Binding an arginine-edged hydrophobic strand: a worked example

One arginine gives this site its character. It stands at the end of a target strand whose other exposed side chains are mostly greasy, so a binder has to offer both a charge and a hydrophobic face. The target is a SnoaL-like domain-containing protein from Rubellimicrobium, and the binder is a 92-residue minibinder.

Target sequence: MAPRRRRQGGLMEDADRRPLGVTAFFAEMGERFVDGRLEEMASVWSFPCPIEMDGQLVVMHDPGLFRDYLADRRAAALASGMTAMTPRISAIEMPSRSRFRVWLRWLYHFGGHVEEANHGTVYFMAVAPDGCLRIEMMDLVQLPSDQSAARIA

Starting binder sequence: MVEEIELEFDDLDDDLSAVMRVLIYRDPDENRFYVHAKIELSNGEWFQLLFWVDADDIDLDFDFLKFLDPLGFDDHFDEFEDEVRRVVRKHR

Backbone model:
Amino acid sequence: MAPRRRRQGGLMEDADRRPLGVTAFFAEMGERFVDGRLEEMASVWSFPCPIEMDGQLVVMHDPGLFRDYLADRRAAALASGMTAMTPRISAIEMPSRSRFRVWLRWLYHFGGHVEEANHGTVYFMAVAPDGCLRIEMMDLVQLPSDQSAARIA
Amino acid sequence: MVEEIELEFDDLDDDLSAVMRVLIYRDPDENRFYVHAKIELSNGEWFQLLFWVDADDIDLDFDFLKFLDPLGFDDHFDEFEDEVRRVVRKHR
């Protein structure tokens, strides 16, 4: 029998009305990035958002600046021929009931083949009061589509 | 470590199967257990879950884990949950 989402505590099986689980959350984020729905993508991040790469910490203070950064990264990814970006989650670490960490590697799709990101990503997640997932911090990560576009201002 | 459990799951999506090794540790200071589940799929993919369960209210921790839907193994989570509950009851 296939793995699938489980409906939690008392909620109906109406998928249109329930918060996304972790796999769906990151799959949707990849779709939004490729589709150019960058404001929607940024809306599930909390600001200020620390981003750590190779021992350096950059704090993204403003969702508008983050969206502009994503736009630059998207343009580069599309110019390189990327057609989709999908998540492969390798671990979830849950030190509490309200915050958890997701270890994943992005898969980049180029027409005829798939490439894995060179680095894994750790997303520091929180559950908002409405039950929706939010990203509070990202670590050991360059966004999968922008290894060559390293500046985060 | 108070106990190590091995579970096997068949008839997963795409004819996959899985082996889950679960390592359970008791917190010396608080009434809780640390659960480290290592899952290897028959296609070579692997996945890990690392979480605390409160010995007095395991249902809340598993309800949250099921809400996250980290494995997509909905129907198979019951056996995993039952085994963790058994170990916690034994060692609490």

The arginine is R97. In the starting design, the binder's helix residue D61 forms a salt bridge with it. Nearby, binder strand residues 46 to 51 run along target residues S90 to M94, with backbone hydrogen bonds from Q48 and L50, while helix residues F64, F67 and L68 cover the target's M94, F100, V127, P19, L133 and V22. All structures here are modelled, and every effect on binding is a prediction drawn from them, not a measurement. Each mutant is compared with the parent, the best design up to that point.

1. The first mutant is W46L+W52Y+D74S. It is predicted to bind tighter than the parent, so all three replacements are carried forward. On the binder strand, W46 packs on the target's S90, and L46 only grazes it. W52 lightly touches M94 and P95, whereas Y52 packs firmly on P95. In a loop, D74 loses a slight contact with R4 and R5. The pose also shifts. The aromatic contact with proline may help, but the three changes are not separated.

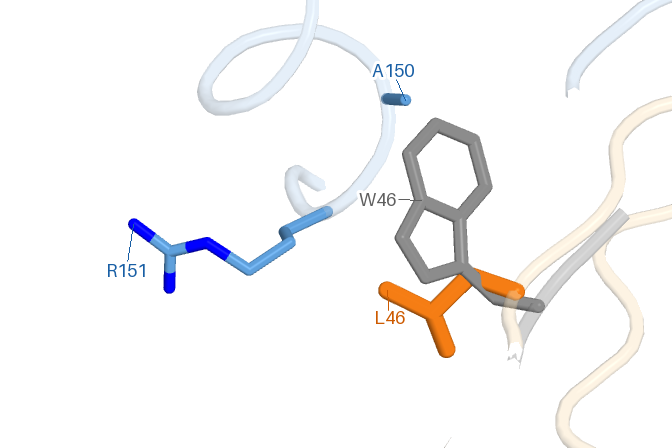
Close-up of W46L, with the old side chain gray, the new one orange and the target's A150 and R151 blue; the old binder is laid onto the new pose. Here and below, any dashes link polar atoms that lie close in one sampled model; the description keeps to bonds found in a majority of the models.

2. The next mutant is F51Y+F67L. Its engagement with the target likely fades, and the parent stays. Strand residue 51 packs on the target's M94 either way. Helix residue F67 packs on P19 and L20, but L67 keeps only P19. Leucine's smaller side chain probably covers less of this patch, though F51Y may contribute too.

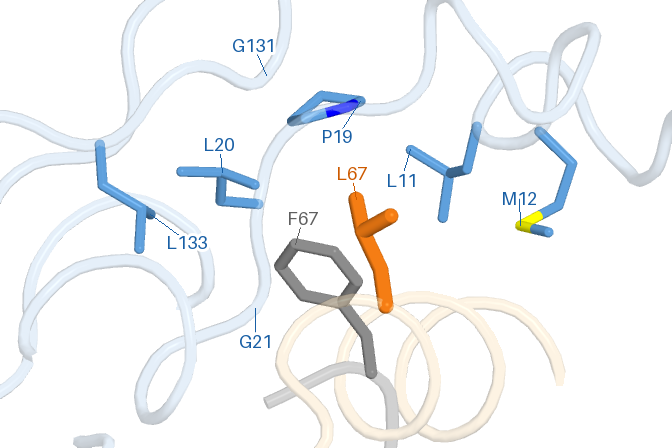
Close-up of F67L, with target residues including P19, L20 and L133.

3. Now take R21W+D57Y. The binding call is a prediction of weakened binding relative to the parent, which is kept. Residue 21, on a binder strand, has no steady target contact before or after. Loop residue D57 lightly touches the target's R97, and Y57 does not. Losing a negative charge near an arginine may cost a little, but the contacts explain the result only thinly.

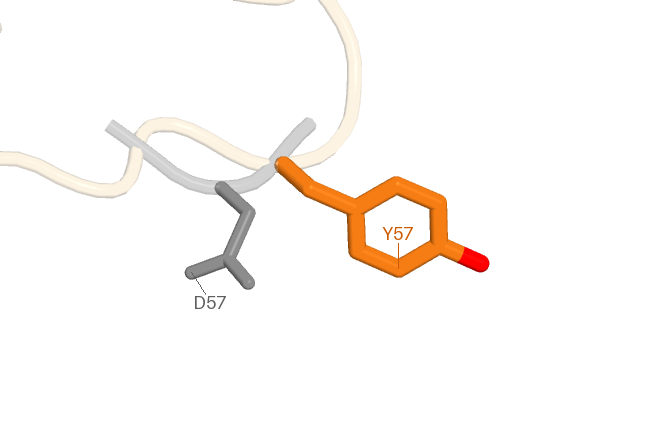
Close-up of D57Y, the old binder laid onto the new pose, with no target residue close enough to be drawn.

4. The mutant Y52F+F64Y follows. The pair likely makes a looser binder than the parent, and neither replacement is kept. F52 still packs on the target's P95. On the helix, Y64 holds M94, R97 and V127 and gains a side-chain hydrogen bond to the backbone of R97, but it gives up F100. The added polar contact may not repay the lost hydrophobic one.

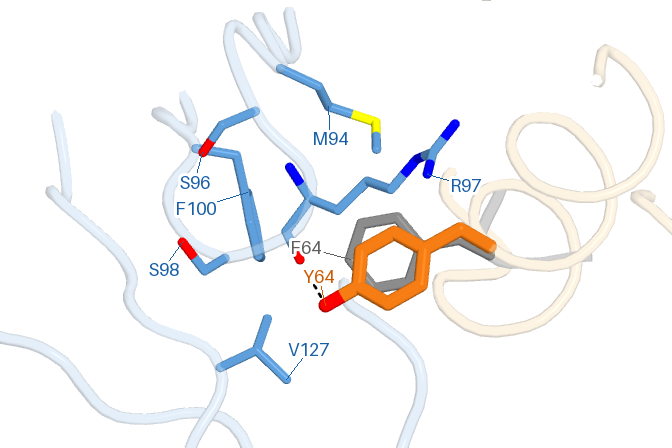
Close-up of F64Y, with target residues including M94, R97, F100 and V127.

5. Three helix replacements come together in L60K+L65M+F67V. They are predicted to lower affinity, so the parent stands. L60 packs on the target's R97, and K60 has no steady contact. L65 loses M94, and residue 67 trades P19 and L20 for M94. As the pose shifts, the D61 salt bridge, F64's packing on V127 and L68's backbone hydrogen bond with V22 all disappear. Lysine near R97 sets like charges close together, a plausible part of the cause.

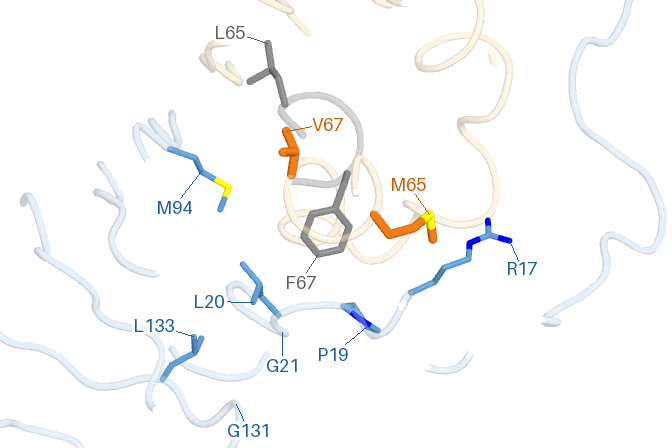
Close-up of F67V and L65M, with target residues including P19, L20, M94 and L133.

6. The mutant L50W+D61N touches the strand and the helix. Its interaction with the target is predicted to suffer badly, and the parent is retained. W50 keeps L50's backbone hydrogen bonds with the target's I92 and M94 and its packing on E93. N61, however, merely grazes R97 where D61 makes a salt bridge. The pose moves, and L65 leaves M94. Asparagine carries no charge to pair with arginine, which probably matters here.

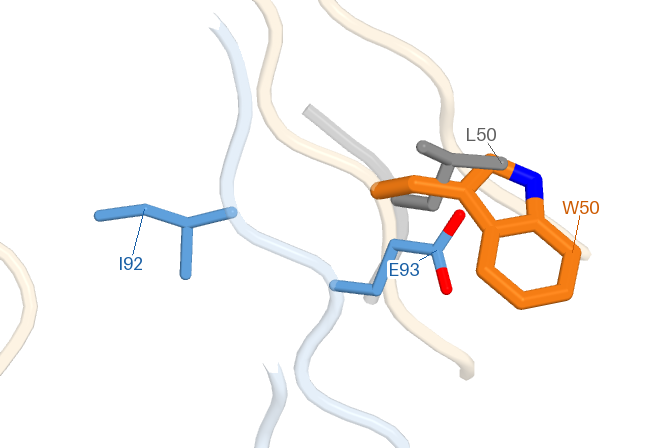
Close-up of L50W, with the target's I92 and E93.

7. Next is K38P+F64L+D69E. The mutant is predicted to bind weaker than the parent, which remains in place. Strand residue 38 has no steady contact in either form. L64 keeps the target's M94 and R97 but loses F100 and V127. In the loop, D69's backbone hydrogen bond to T23 gives way to a light touch on I92. Leucine is smaller than phenylalanine and likely fills this hydrophobic area less well.

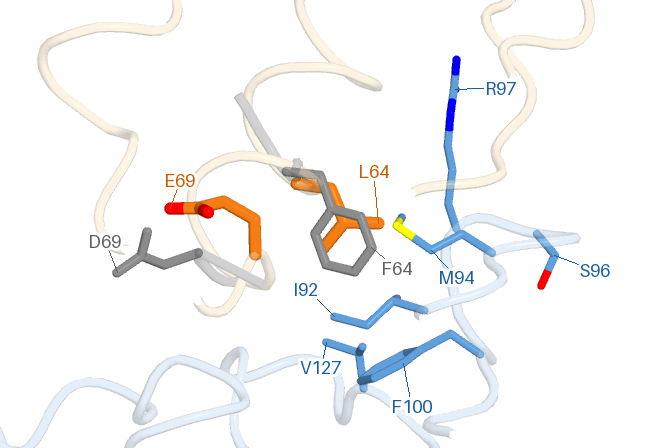
Close-up of F64L and D69E, with target residues including I92, M94, F100 and V127.

8. The mutant I58V+F73L changes one helix residue and one loop residue. Its engagement with the target likely intensifies, and both replacements join the parent. Neither position has a steady target contact before or after, so the contacts do not explain the gain.

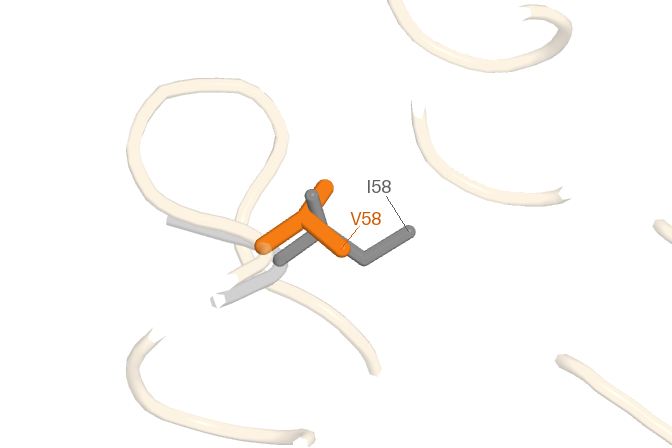
Close-up of I58V, with no target residue close enough to be drawn.

9. In N43R+D61S, a loop and a helix residue change. The binding call is a prediction of much weaker binding than the parent's, and the parent is unchanged. Residue 43 has no steady contact in either form. S61 makes a hydrogen bond to the target's R97 in place of the salt bridge. The pose shifts, and L71 loses its backbone hydrogen bond to T23. An uncharged serine is probably a poor substitute for aspartate opposite arginine.

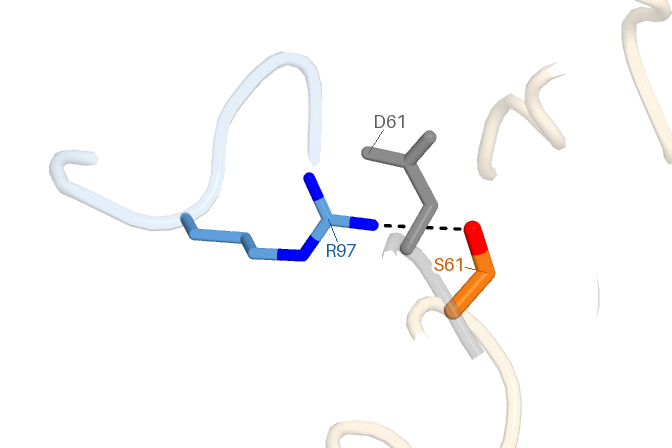
Close-up of D61S, with the target's R97.

10. The mutant F47W+F67Y+L71Q spans strand, helix and loop. It is likely a far looser binder than the parent, and none of it is kept. F47 packs on the target's I89, S90, A91 and I92, but W47 reaches only I92. Y67 adds V127, L133 and a backbone hydrogen bond with V22 to its hold on P19, and L68 gains I92. Against that, L71's backbone hydrogen bond to T23 is lost, as are L60's packing on R97, the D61 salt bridge and F64's packing on V127. The bulkier tryptophan may fit the strand poorly, but the pose shift blurs the cause.

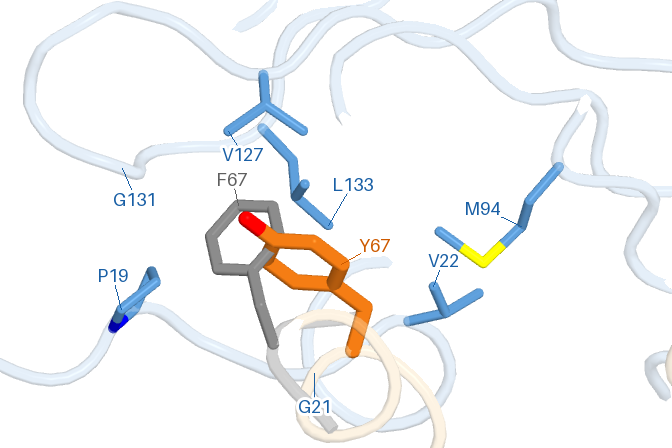
Close-up of F67Y, the old binder laid onto the new pose, with target residues including P19, V22, V127 and L133.

11. The mutant F47D+D61E+L71D is all acid. It is predicted to lower affinity greatly, and the parent holds. D47 keeps only S90 of F47's four target contacts. E61 grazes M94 and no longer pairs with R97, while D71 merely brushes T23 and I89. The pose shifts as well. A charged side chain likely suits the greasy I89, A91 and I92 badly.

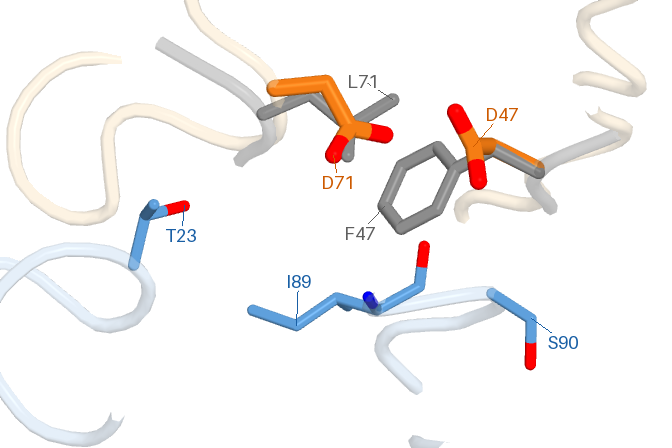
Close-up of F47D and L71D, the old binder laid onto the new pose, with the target's T23, I89 and S90.

12. Another trio is F51M+D61E+P70F. The interaction with the target is predicted to suffer severely, leaving the parent as it was. In the parent, F51 packs on the target's M94, D61 bridges to R97, and P70 lightly touches T23 and I92. The mutant's modelled placement is too uncertain to read new contacts, so no cause can be assigned.

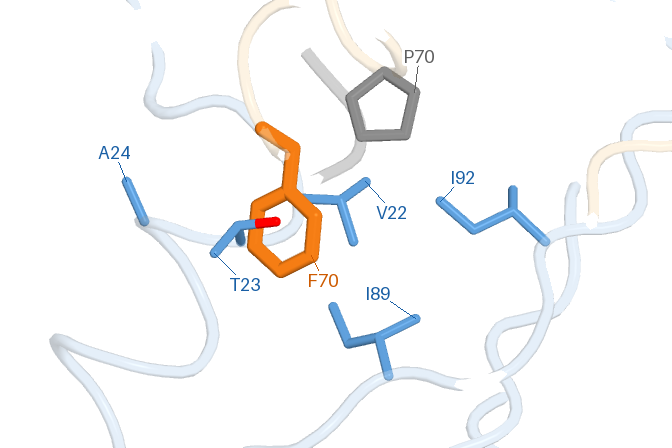
Close-up of P70F, the mutant laid onto the earlier design's pose, with target residues including V22, T23, I89 and I92.

13. Consider E45D+L68Q+D69W. This mutant is predicted to bind weaker than the parent, which is kept. D45 and W69 lose light touches on the target's R88 and T23. Q68 swaps L68's backbone hydrogen bond with V22 for one from its side chain, and keeps V22 and M94 but not F100. F67 gains L20, while L71 loses its hydrogen bond to T23. Glutamine's polarity may suit this greasy patch less well than leucine.

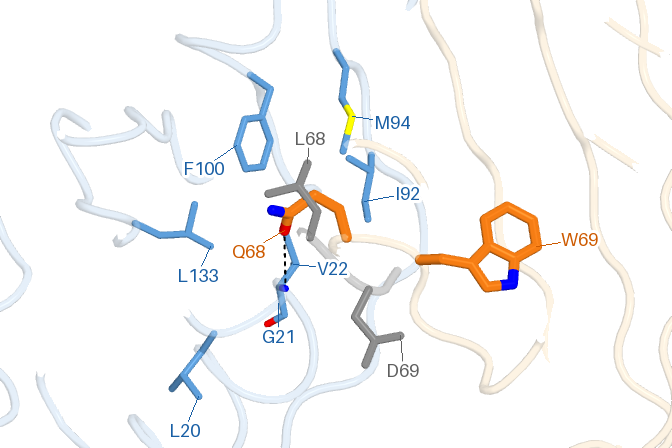
Close-up of L68Q and D69W, with target residues including V22, I92, M94 and F100.

14. The mutant L49Q+G72A follows. Its engagement with the target likely fades sharply, and the parent stays. L49, on the strand, packs on the target's I92, and loop residue G72 lightly touches T23. No trustworthy pose shows what replaces these contacts. A polar glutamine facing isoleucine is one plausible problem.

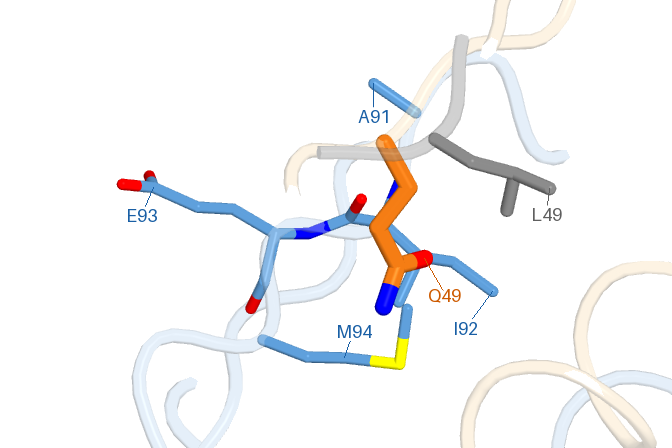
Close-up of L49Q, the mutant laid onto the earlier design's pose, with the target's A91, I92, E93 and M94.

15. The mutant F67R+L71P changes the helix and the loop after it. The binding call is a prediction of improved binding relative to the parent, and both replacements are carried forward. F67's packing on the target's P19 becomes light touches on R17, R18, P19, G21 and G131. P71 loses the backbone hydrogen bond to T23 and only brushes T23 and I89. The pose shifts, and these contacts do not account for the gain.

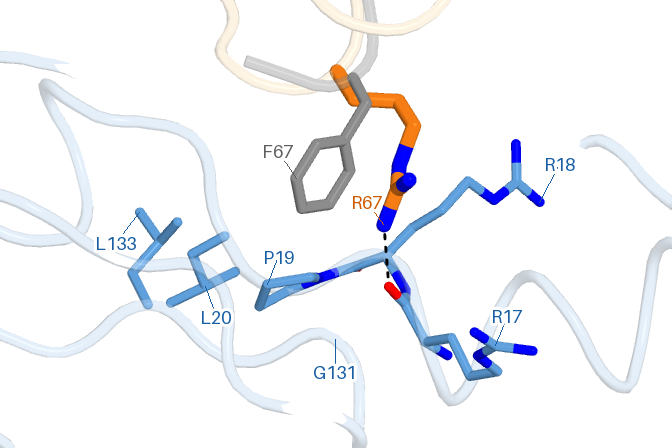
Close-up of F67R, with target residues including R17, R18, P19 and G131.

16. Next comes L46T+R67K+L68S. It likely makes a far looser binder than the parent, so the parent remains. T46 retains only a light touch on the target's S90, and K67 loses all steady contact. S68 keeps the backbone hydrogen bond with V22 but not the packing on V22 and F100. The pose shifts. Serine, small and polar, probably leaves this hydrophobic patch uncovered.

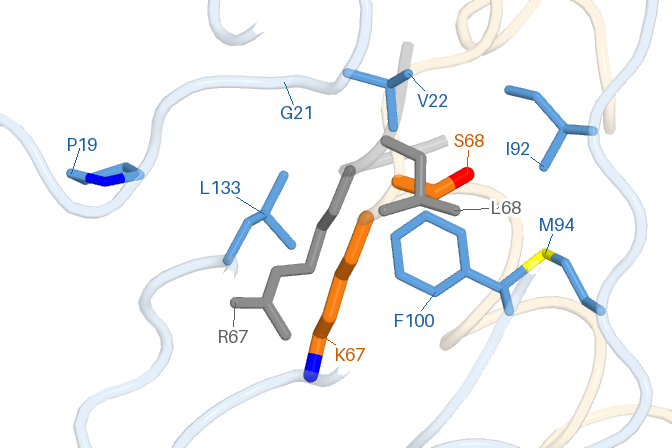
Close-up of L68S and R67K, with target residues including P19, V22, F100 and L133.

17. The mutant L68M+P70V+G72Y alters the helix end and its loop. It is predicted to raise affinity, and all three replacements enter the parent. M68 keeps the backbone hydrogen bond with the target's V22 and packs on V22, F100, M94 and L133. V70 still packs on I92, and Y72 has no steady contact. With a shifted pose, R67's side chain hydrogen-bonds to the backbone of G131, D69's backbone bonds to T23, and P71 packs on I89, though F51 leaves M94. Methionine's long, greasy side chain may explain part of this.

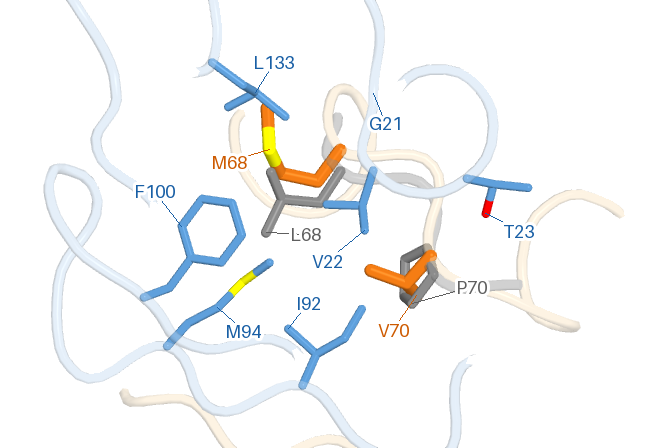
Close-up of L68M and P70V, with target residues including V22, I92, M94, F100 and L133.

This last mutant is the best design overall, and it is predicted to bind far better than the starting one.

Final binder sequence: MVEEIELEFDDLDDDLSAVMRVLIYRDPDENRFYVHAKIELSNGELFQLLFYVDADDVDLDFDFLKRMDVPYLSDHFDEFEDEVRRVVRKHR

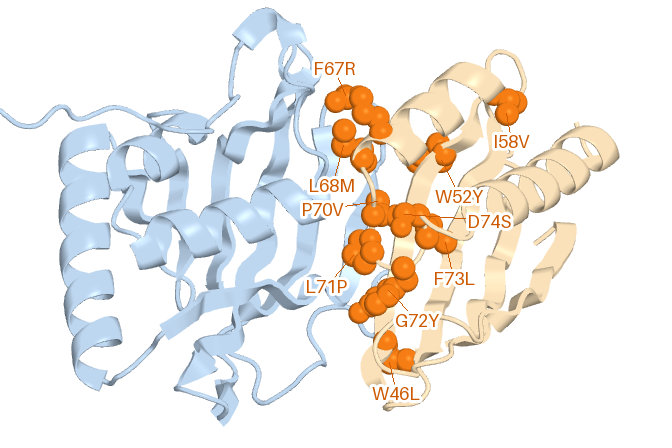
The whole final complex, with the target pale blue, the binder pale orange and the side chains that differ from the start shown as orange spheres.

What this target wants, as far as the predictions go, is a charge in one place and grease around it. Position 61 should be aspartate, facing R97: asparagine, serine and glutamate all appear in much weaker mutants, though always with other changes. L60 beside it is best left uncharged, on the evidence of one mixed mutant.

The predictions favor phenylalanine at 47, against I89 to I92, and at 64, against M94, R97, F100 and V127; no replacement tried at either position was kept. Position 49 seems to want a greasy side chain against I92. Position 68 favors a long hydrophobic one over V22, M94, F100 and L133, with methionine in the best design and the polar glutamine and serine in weaker ones. The backbone pairing of Q48 and L50 with the target strand is worth preserving.

Position 67 is less simple. Arginine arrives with a gain, while leucine, valine, tyrosine and lysine all sit in weaker mutants, so neither size nor charge alone explains it. In the loop, proline at 71 and valine at 70 accompany gains, whereas polar or acidic residues at 71 and phenylalanine at 70 accompany large losses. Because most replacements were tested in company, these are leanings to test one at a time.